The site studied on this L,D-transpeptidase catalytic domain-containing protein from Bifidobacteriaceae posed a mixed chemical problem. Built mostly of strands and loops, it set aromatic and aliphatic side chains among amides and charges of both signs. A binder had to cover nonpolar surface while providing partners for the polar groups it took out of water.

The target sequence was: MKKELSNSKNKRSKEEYSKKRTASNRLWKNPTGGAYPNISGIKAENIKVNVNLKKQRVYIIAEGKTVYSMIMSSGVNDSTPHGDYHINMRGKHFFNTNEGVGADYWVGFIGAQYLFHSVPTNYNFGDYIPSEGRKLGSPASHGCVRLSVPDAKWFYDHIPDGAKVHIG

The starting design, a 78-residue minibinder, was: MSRERVRENLRRLEEALEEHEDDPDSSPIPLPEGFALIFFDARGRLNLLYVIEEARAPRRQLKRLREQARRYLRSEGE

Structure prediction before any mutation:
């Protein structure tokens, strides 16, 4: 009785751990809000990005309506700056020599200091760091907003320059 | 070392701004590969973000980057 219960508890704990690791690996590799919306016919002035720090979500708002919700990671210790900004630059890949990491599909809202971007990479485009990817959904950066790889690509491809960004 | 890269990037910024001097401030301008985006962290340390692929910024942002590079070179070259 007790021996079987102990064995069952141990088996359940291993299955729980394996499920968590598999789920966290899937999270950063996949869209986090389901099917992507088609916003190609919507004027840039009617597209807004709302970053909710408490929920760790990025909401895409088109014509006043939330059309997609992304799981994200903001900066640790409330380091992602609150306020209102605009998308001001972007690129496919960068590398930061001081931090020793890069990222794909980056989109800036305060110069080069604060960006939306993919899960961090090593030096090369596409060389994602899985241990960093598994942190997605909780604060993990030094202030930038991390997205799953396909969410970052979609953001980079579709959120226009000058789009309004609210962080709060 | 980082000072020489900032000088080179300032040269590239001046070139791009001159080439696009008649464009609106909203015009997207491609950034060359290896271009170092400059920012200062919370401790005031210089950080360089190297553009590896397919970056662009509006003309007004390039003007801001130019002023940032000029300021850095003046303060470090005294």
């Amino acid at each position: 009785m007790k021996k079987e219960l102990s064995n069952s508890k141990n088996k359940r704990s291993k299955e729980e751990y394996s499920k968590k690791r598999t789920a966290s690996n899937r999270l950063w590799k996949n869209p986090t809000g389901g099917a992507y919306p088609n916003i190609s016919g919507i004027k840039a002035e009617n597209i807004k990005v709302n970053v909710n720090l408490k929920k760790q979500r990025v909401y895409i708002i088109a014509e006043g309506k939330t059309v997609y919700s992304m799981i994200m990671s903001s900066g640790v210790n409330d380091s992602t700056p609150h306020g209102d900004y605009h998308i001001n630059m972007r690129g496919k890949h960068f590398f930061n020599t001081n931090e020793g990491v890069g990222a794909d599909y980056w989109v800036g809202f305060i110069g080069a200091q604060y960006l939306f971007h993919s899960v961090p990479t090593n030096y090369n485009f596409g060389d994602y760091i899985p241990s960093e990817g598994r942190k997605l959904g909780s604060p993990a950066s030094h202030g930038c907003v991390r997205l799953s790889v396909p969410d970052a690509k979609w953001f980079y491809d579709h959120i226009p320059d000058g789009a309004k960004v609210h962080i709060g | 070392m980082s000072r020489e890269r900032v000088r080179e990037n300032l040269r590239r910024l001046e070139e791009a701004l001159e080439e696009h001097e008649d464009d609106p401030d909203s015009s997207p301008i491609p950034l060359p590969e290896g271009f170092a985006l400059i920012f200062f962290d919370a401790r005031g340390r210089l950080n360089l973000l190297y553009v590896i692929e397919e970056a662009r910024a509006p003309r007004r942002q390039l003007k801001r980057l130019r002023e940032q590079a000029r300021r850095y070179l003046r303060s470090e070259g005294e």

All structures and outcomes described here were computed by structure prediction, and no binding was measured. Each design was made from, and compared with, the best one so far, called the template. Changes were made only in the binder.

## Design 1: positions 52 and 58

The first design had aspartate in place of Ile52 and tyrosine in place of Pro58. Ile52, in a loop, had lain against target His93 and Phe94 and shared a backbone hydrogen bond with His93. Pro58, in the fourth strand, had rested on target Asn88.

Predicted affinity was higher, and both changes entered the template. Asp52 only grazed target Lys92 and His93, whereas Tyr58 paired its backbone with Asn88 and packed against Asn88 and Asp161. Binder Val51 also gained contact with target Trp106. Proline lacks an amide hydrogen, so replacing it plausibly extended the strand pairing, although this design alone could not separate the two changes.

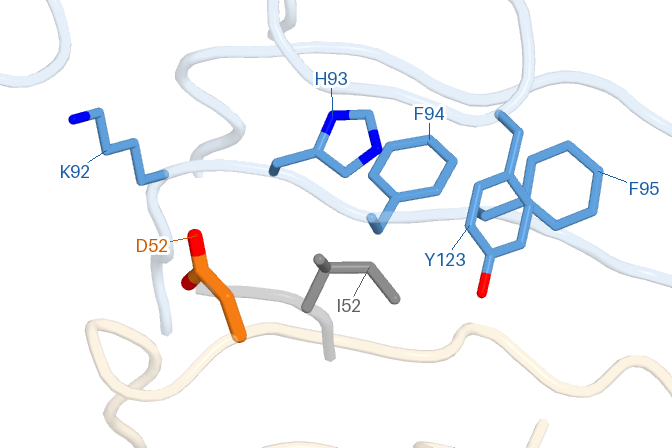
Aspartate in place of Ile52 near target Lys92, His93 and Phe94, with the old side chain gray, the new one orange and target residues blue. Here and below, any dashes link polar atoms that lie close in one sampled model; the description keeps to bonds found in a majority of the models.

## Design 2: position 50

Arginine was put in place of Tyr50, a third-strand residue that had paired its backbone with target Phe95 and leaned on Thr97.

This design came out behind in the prediction. Arg50 kept the backbone pairing and hydrogen-bonded to target Tyr123, but no longer packed against Thr97. An aromatic residue, which generally favors strands, may have suited this position better than a flexible, charged one.

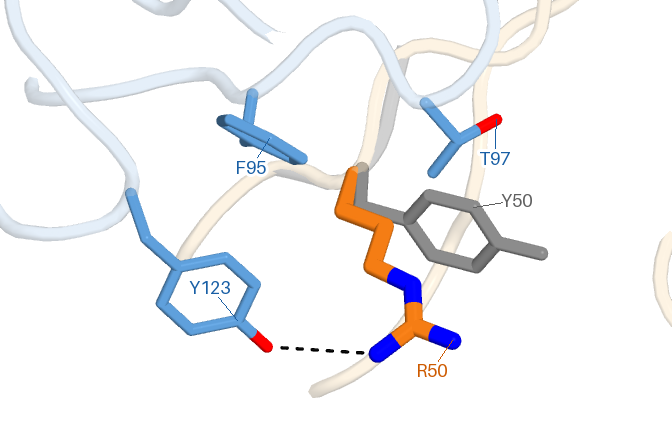
Arginine in place of Tyr50, with target Phe95, Thr97 and Tyr123.

## Design 3: positions 50 and 61

Arginine in place of Tyr50 was combined with tyrosine in place of Gln61. Tyr50 had engaged target Phe95 and Thr97, while Gln61, in the second helix, had touched Asn88 and Met89.

The pair lowered predicted affinity. Arg50 retained only the backbone bond, Tyr61 reached Asn88 but not Met89, and binder Tyr58 lost its packing on Asn88, perhaps crowded by the new ring. A salt bridge gained between binder Arg45 and target Glu99 apparently did not compensate.

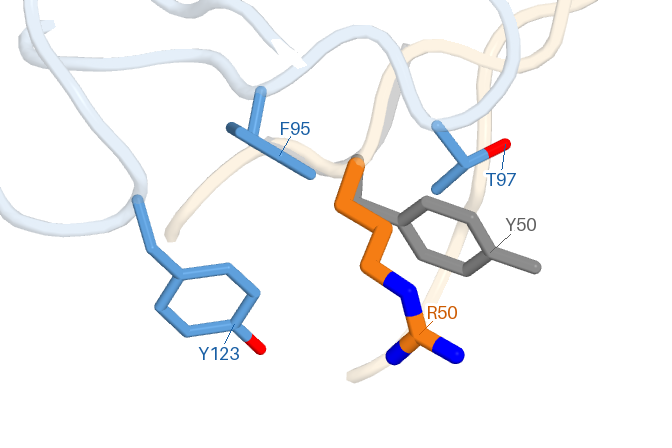
Arginine in place of Tyr50, beside target Phe95, Thr97 and Tyr123.

## Design 4: positions 42 and 51

This design carried arginine in place of Ala42 and leucine in place of Val51. Ala42, in a loop, had scarcely reached target Gln113, and Val51, in the third strand, had sat against Trp106.

Predicted affinity was much lower. Arg42 brushed target Ser79, Gln113 and Tyr114, and Leu51 contacted Phe94 as well as Trp106, but the backbone of binder Leu48 lost its hydrogen bond to target Asn98. The larger leucine may have shifted the strand, though either change could have been responsible.

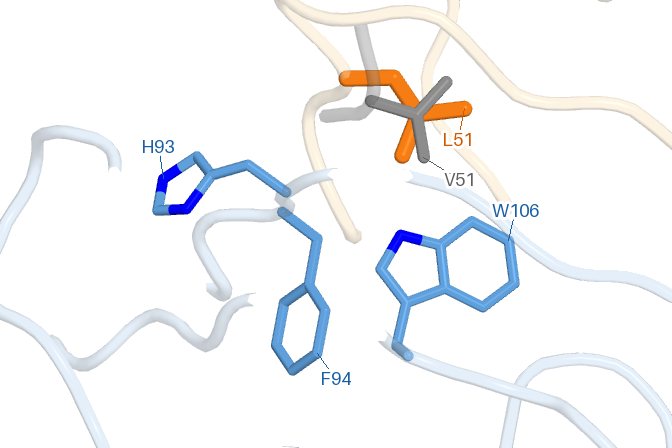
Leucine in place of Val51, with target His93, Phe94 and Trp106.

## Design 5: position 65

Methionine was introduced in place of Leu65, which had made marginal contact with target Met89 from the second helix.

The design came out ahead in the prediction and became the template, now carrying Asp52, Tyr58 and Met65. The methionine only skimmed target Ala112, so the contacts did not explain the gain. Its flexible, unbranched chain may have fitted more easily at the edge of the interface.

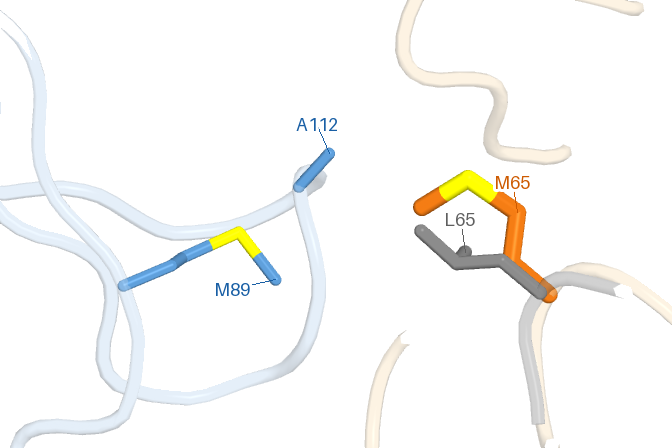
Methionine in place of Leu65, with target Met89 and Ala112.

## Design 6: position 40

Valine stood in place of Phe40, a second-strand residue that had only glancing contact with target Gln113 in the template.

Predicted affinity fell. Val40 touched Gln113 just as lightly, and binder Met65 gained packing on target Met89. With no evident loss at the interface, one possibility was that the large ring had supported the binder's own fold.

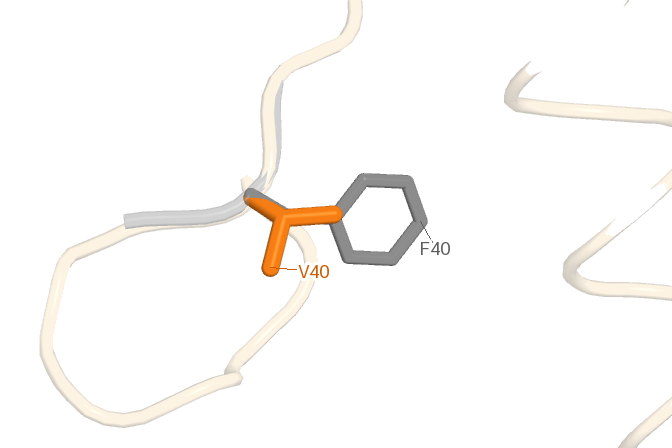
Valine in place of Phe40, with no target residue near enough to be drawn.

## Design 7: position 58

Proline was restored in place of Tyr58. In the template, the tyrosine had paired backbones with target Asn88, packed against Asn88 and Asp161, and hydrogen-bonded to the backbone of Gly162.

The reversion came out far behind in the prediction. Pro58 lay against Asn88 and Met89 but formed none of those hydrogen bonds, and binder Gln61 lost its packing on Asn88. This isolated the value of Tyr58, which probably came from both its backbone amide and its phenolic side chain.

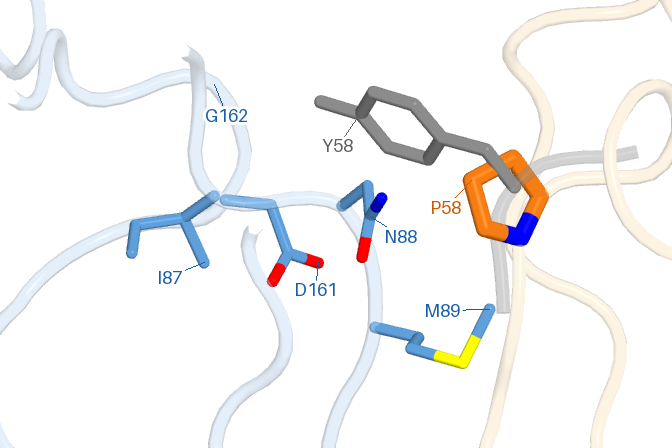
Proline in place of Tyr58, with target Asn88, Met89, Asp161 and Gly162.

## Design 8: positions 39 and 50

Tyrosine in place of Phe39 accompanied arginine in place of Tyr50. Phe39, in the second strand, had covered target Ala112 and Gln113, and Tyr50 had met Phe95 and Thr97.

A large drop in predicted affinity followed. Tyr39 kept its packing and added a hydrogen bond to target Asn96, while Arg50 exchanged Thr97 packing for a bond to Tyr123. Farther away, binder Arg56 lost its salt bridge to target Asp161, and Tyr58 lost its bonds to target Asn88 and Gly162. The new polar contacts may have come at the expense of the fourth strand's fit, but the share due to Tyr39 was not isolated.

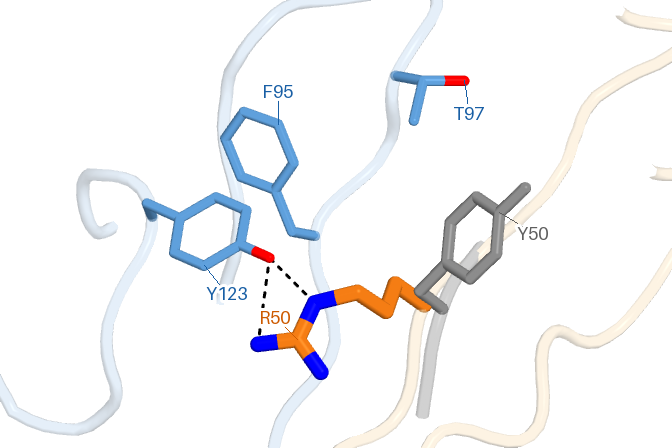
Arginine in place of Tyr50, shown with target Phe95, Thr97 and Tyr123.

## Design 9: position 48

Tyrosine was put in place of Leu48, whose backbone in the third strand had paired with that of target Thr97.

In the prediction, this design finished behind the template. Tyr48 preserved the pairing and added a backbone hydrogen bond to target Asn98, so the contacts did not account for the result. The ring itself found no target surface to cover.

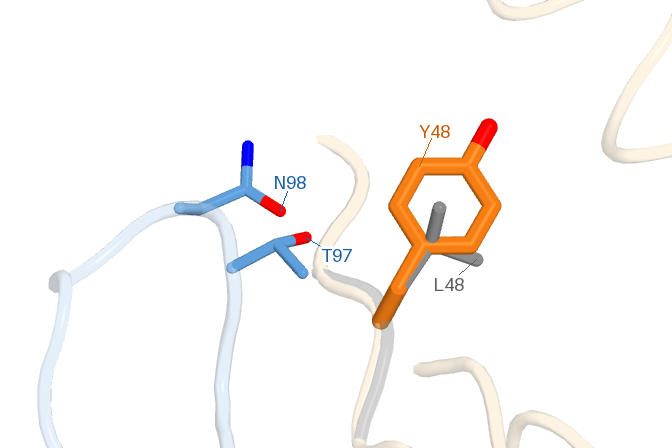
Tyrosine in place of Leu48, with target Thr97 and Asn98.

## Design 10: position 46

This design had lysine in place of Leu46, a third-strand residue that had bonded to target Asn98 through its backbone.

Predicted affinity was far lower, although Lys46 made the same bond. The contacts offered no explanation, but a charged side chain may have disturbed nonpolar packing within the binder.

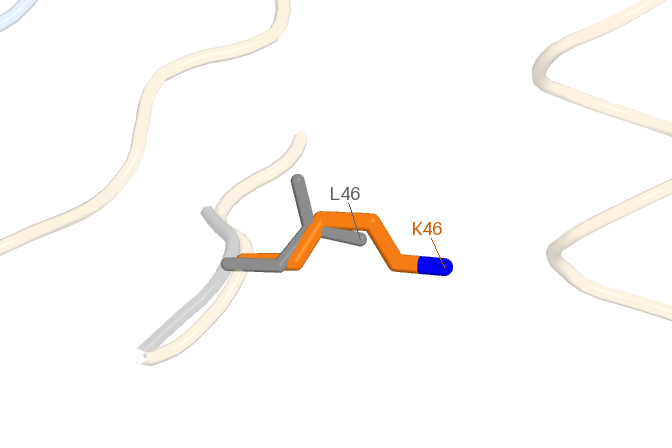
Lysine in place of Leu46, with no target residue close enough to appear.

## Design 11: positions 50 and 61

Arginine in place of Tyr50 and tyrosine in place of Gln61 were tried again, now alongside Met65. As before, Tyr50 had contacted target Phe95 and Thr97, and Gln61 had contacted Asn88 and Met89.

The pair again came out behind in the prediction. Arg50 both packed against and hydrogen-bonded to target Tyr123, but gave up Thr97, and Tyr61 lacked the Met89 contact. Closer engagement of Tyr123 seemed insufficient to offset the combined changes.

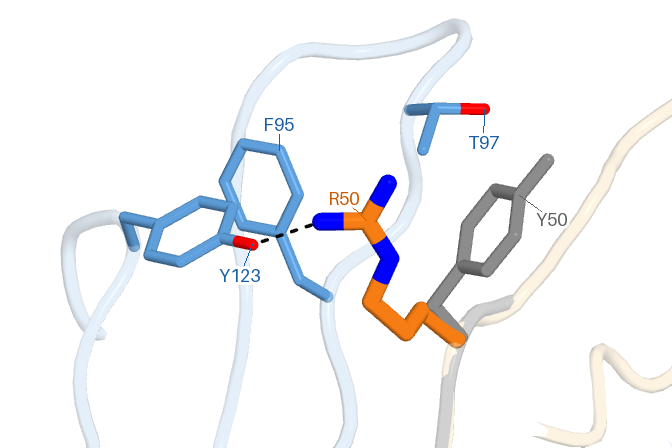
Arginine in place of Tyr50, near target Phe95, Thr97 and Tyr123.

## Design 12: position 28

Tyrosine was introduced in place of Pro28, which lay in the first strand just within reach of target Asp161.

The design fell far behind in the prediction. The binder could not be placed reliably on the target, so no new contacts could be assigned. The bulky ring may not have fitted, or proline's rigidity may have maintained the local shape.

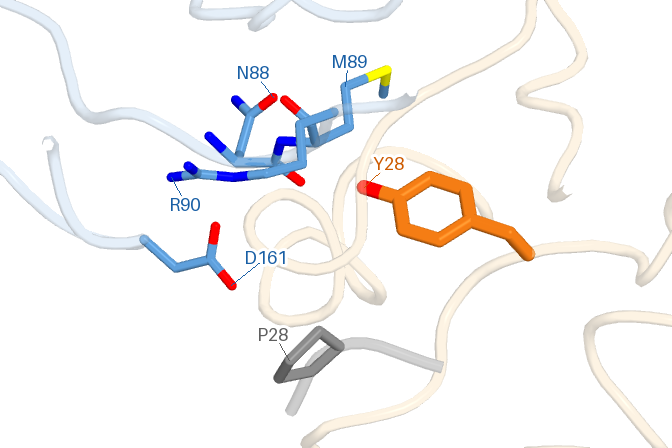
Tyrosine in place of Pro28, laid onto the template's pose near target Asn88, Met89, Arg90 and Asp161.

## Design 13: positions 40 and 50

Valine in place of Phe40 was paired with arginine in place of Tyr50. Phe40 had grazed target Gln113, and Tyr50 had lain along Phe95 and Thr97.

Predicted affinity was lower, as it had been for each change separately. Val40 remained peripheral, while Arg50 kept both the Phe95 pairing and the Thr97 packing and bonded to target Tyr123. Retaining Thr97 therefore did not rescue this pair, which suggested that the aromatic residues contributed more than their target contacts showed.

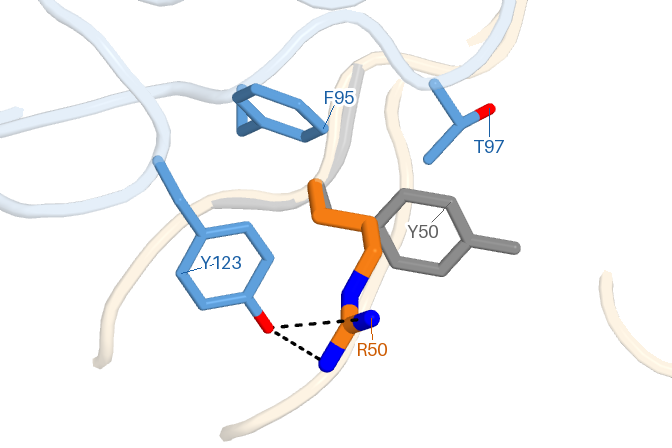
Arginine in place of Tyr50, alongside target Phe95, Thr97 and Tyr123.

## Design 14: position 47

Glycine stood in place of Asn47, which had hydrogen-bonded to target Asn96 and rested against Asn98 from the third strand.

This change lowered predicted affinity sharply. Gly47 hardly touched Asn98, the bond to Asn96 disappeared, and binder Leu48 lost its backbone pairing with target Thr97. Glycine probably both removed a well-matched amide partner and loosened the strand.

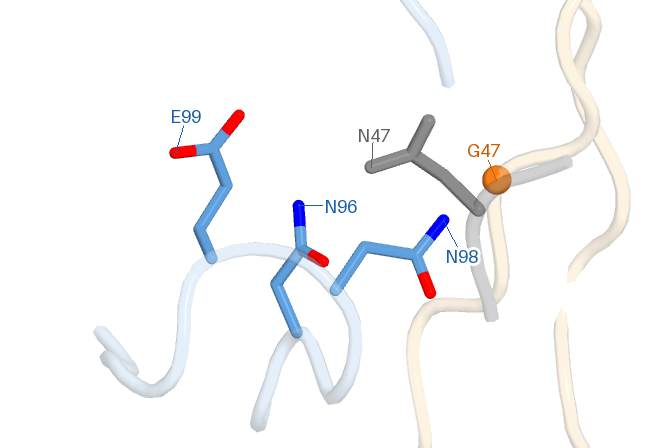
Glycine in place of Asn47, with target Asn96, Asn98 and Glu99.

## Design 15: position 65

Tyrosine was put in place of Met65, the helix residue that had lightly touched target Ala112.

Predicted affinity was much lower than the template's. Tyr65 held no consistent contact with the target, and gains elsewhere, including binder Asp52 against target Lys92, did not make up the difference. A rigid ring may have been too bulky for a space that accommodated leucine and favored methionine.

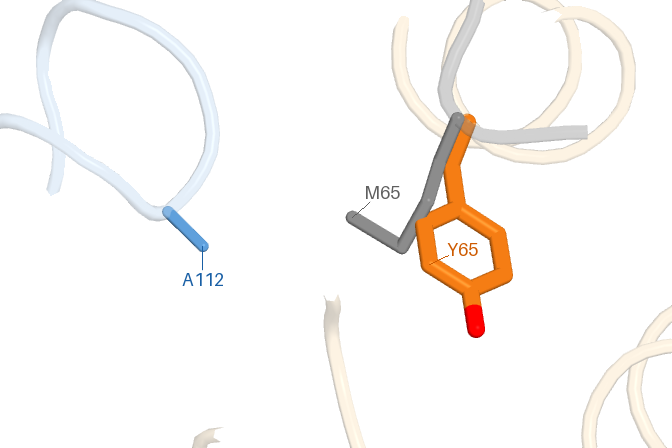
Tyrosine in place of Met65, with target Ala112.

## Design 16: positions 51 and 54

This design carried tryptophan in place of Val51 and aspartate in place of Glu54. Val51 had contacted target Trp106, while Glu54, in a loop, had lain against Lys92 and hydrogen-bonded to Tyr156.

It came out far behind in the prediction, with no dependable arrangement of the complex. Tryptophan may have crowded Trp106, and aspartate may have been too short to reach Tyr156, but the effects could not be separated.

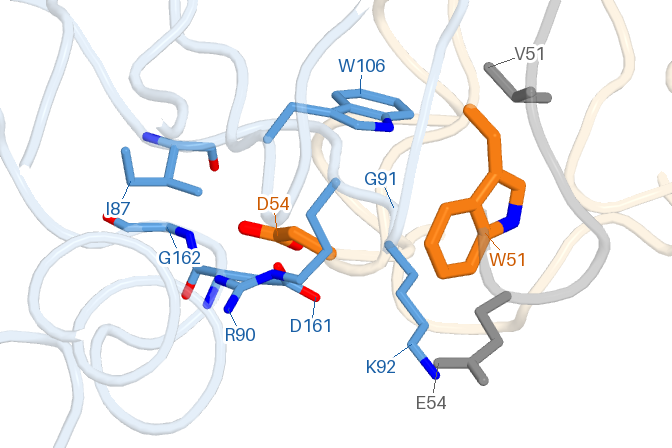
Tryptophan in place of Val51 and aspartate in place of Glu54, laid onto the template's pose near target Arg90, Lys92 and Trp106.

## Design 17: position 40

Aspartate was introduced in place of Phe40, which had made only slight contact with target Gln113.

The loss of predicted affinity was large. Asp40 formed a backbone hydrogen bond to Gln113, but binder Leu48 no longer paired with target Thr97. The order of phenylalanine, then valine, then aspartate was consistent with a large nonpolar side chain supporting the binder's sheet.

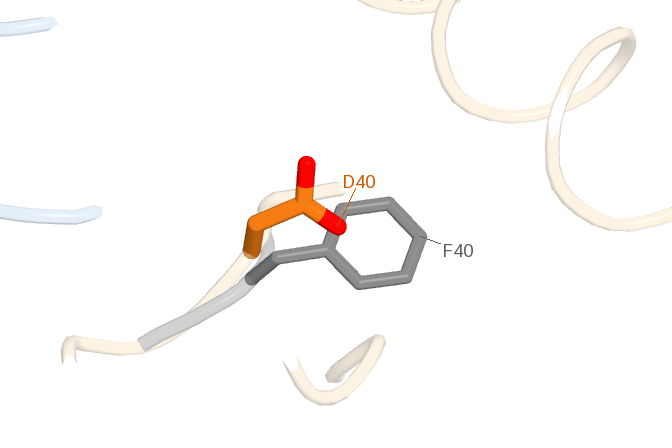
Aspartate in place of Phe40, with no target residue within drawing range.

## Design 18: position 57

Phenylalanine was put in place of Ala57, a fourth-strand residue that had sat against target Met89.

Predicted affinity dropped steeply, and the binder's position on the target became uncertain. A space suited to a methyl group probably could not accept a ring without disrupting the backbone pairing on either side.

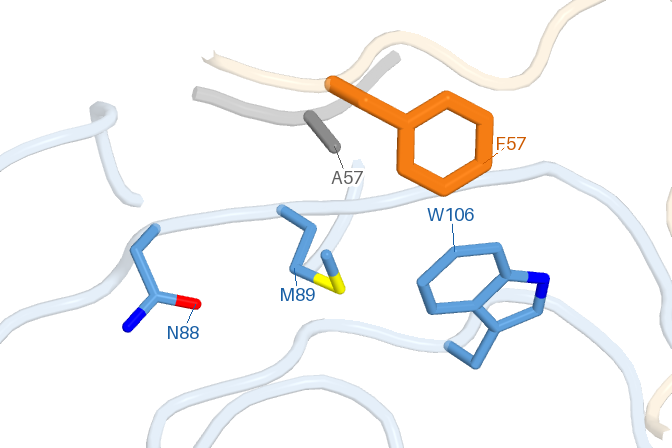
Phenylalanine in place of Ala57, laid onto the template's pose near target Asn88, Met89 and Trp106.

## What the predictions favored

Design 5 was the best overall, with a confidently modelled interface and much higher predicted affinity than the start. It had aspartate in place of Ile52, tyrosine in place of Pro58 and methionine in place of Leu65, although Asp52 was never tested alone.

Its sequence was: MSRERVRENLRRLEEALEEHEDDPDSSPIPLPEGFALIFFDARGRLNLLYVDEEARAYRRQLKRMREQARRYLRSEGE

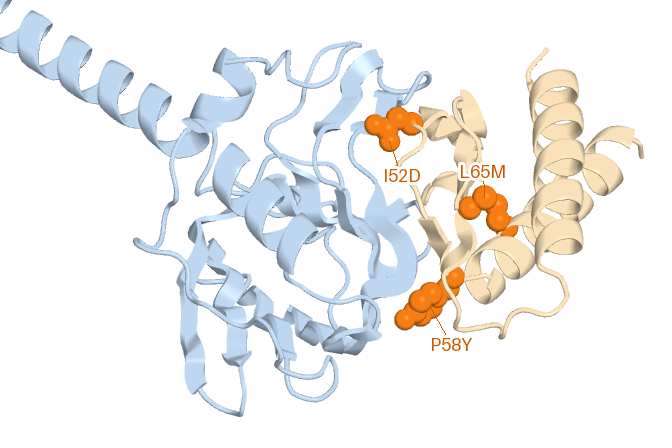
The final complex, with the target pale blue, the binder pale orange and side chains that differ from the start as orange spheres.

The predictions favored a binder that paired its strands with the target's backbone, joining binder Leu48, Tyr50, Arg56 and Tyr58 to target Thr97, Phe95, Arg90 and Asn88, respectively. Nonpolar binder residues Leu37, Phe39, Leu49, Val51, Ala55 and Ala57 covered target Met89, Phe94, Trp106 and Ala112. Polar links ran from binder Asn47, Glu54 and Arg56 to target Asn96, Tyr156 and Asp161, respectively.

Among the side chains compared individually, the predictions preferred tyrosine at 50 and 58, an amide at 47, a small residue at 57 and flexible methionine at 65. They also favored keeping Pro28, Phe40, Leu46 and Leu48, whose side chains made little target contact. They disfavored proline at 58, glycine at 47, charge at 40, 46 or 50, and aromatic rings at 28, 48, 57 or 65. Added hydrogen bonds did not reliably raise predicted affinity, particularly when existing backbone pairing was lost.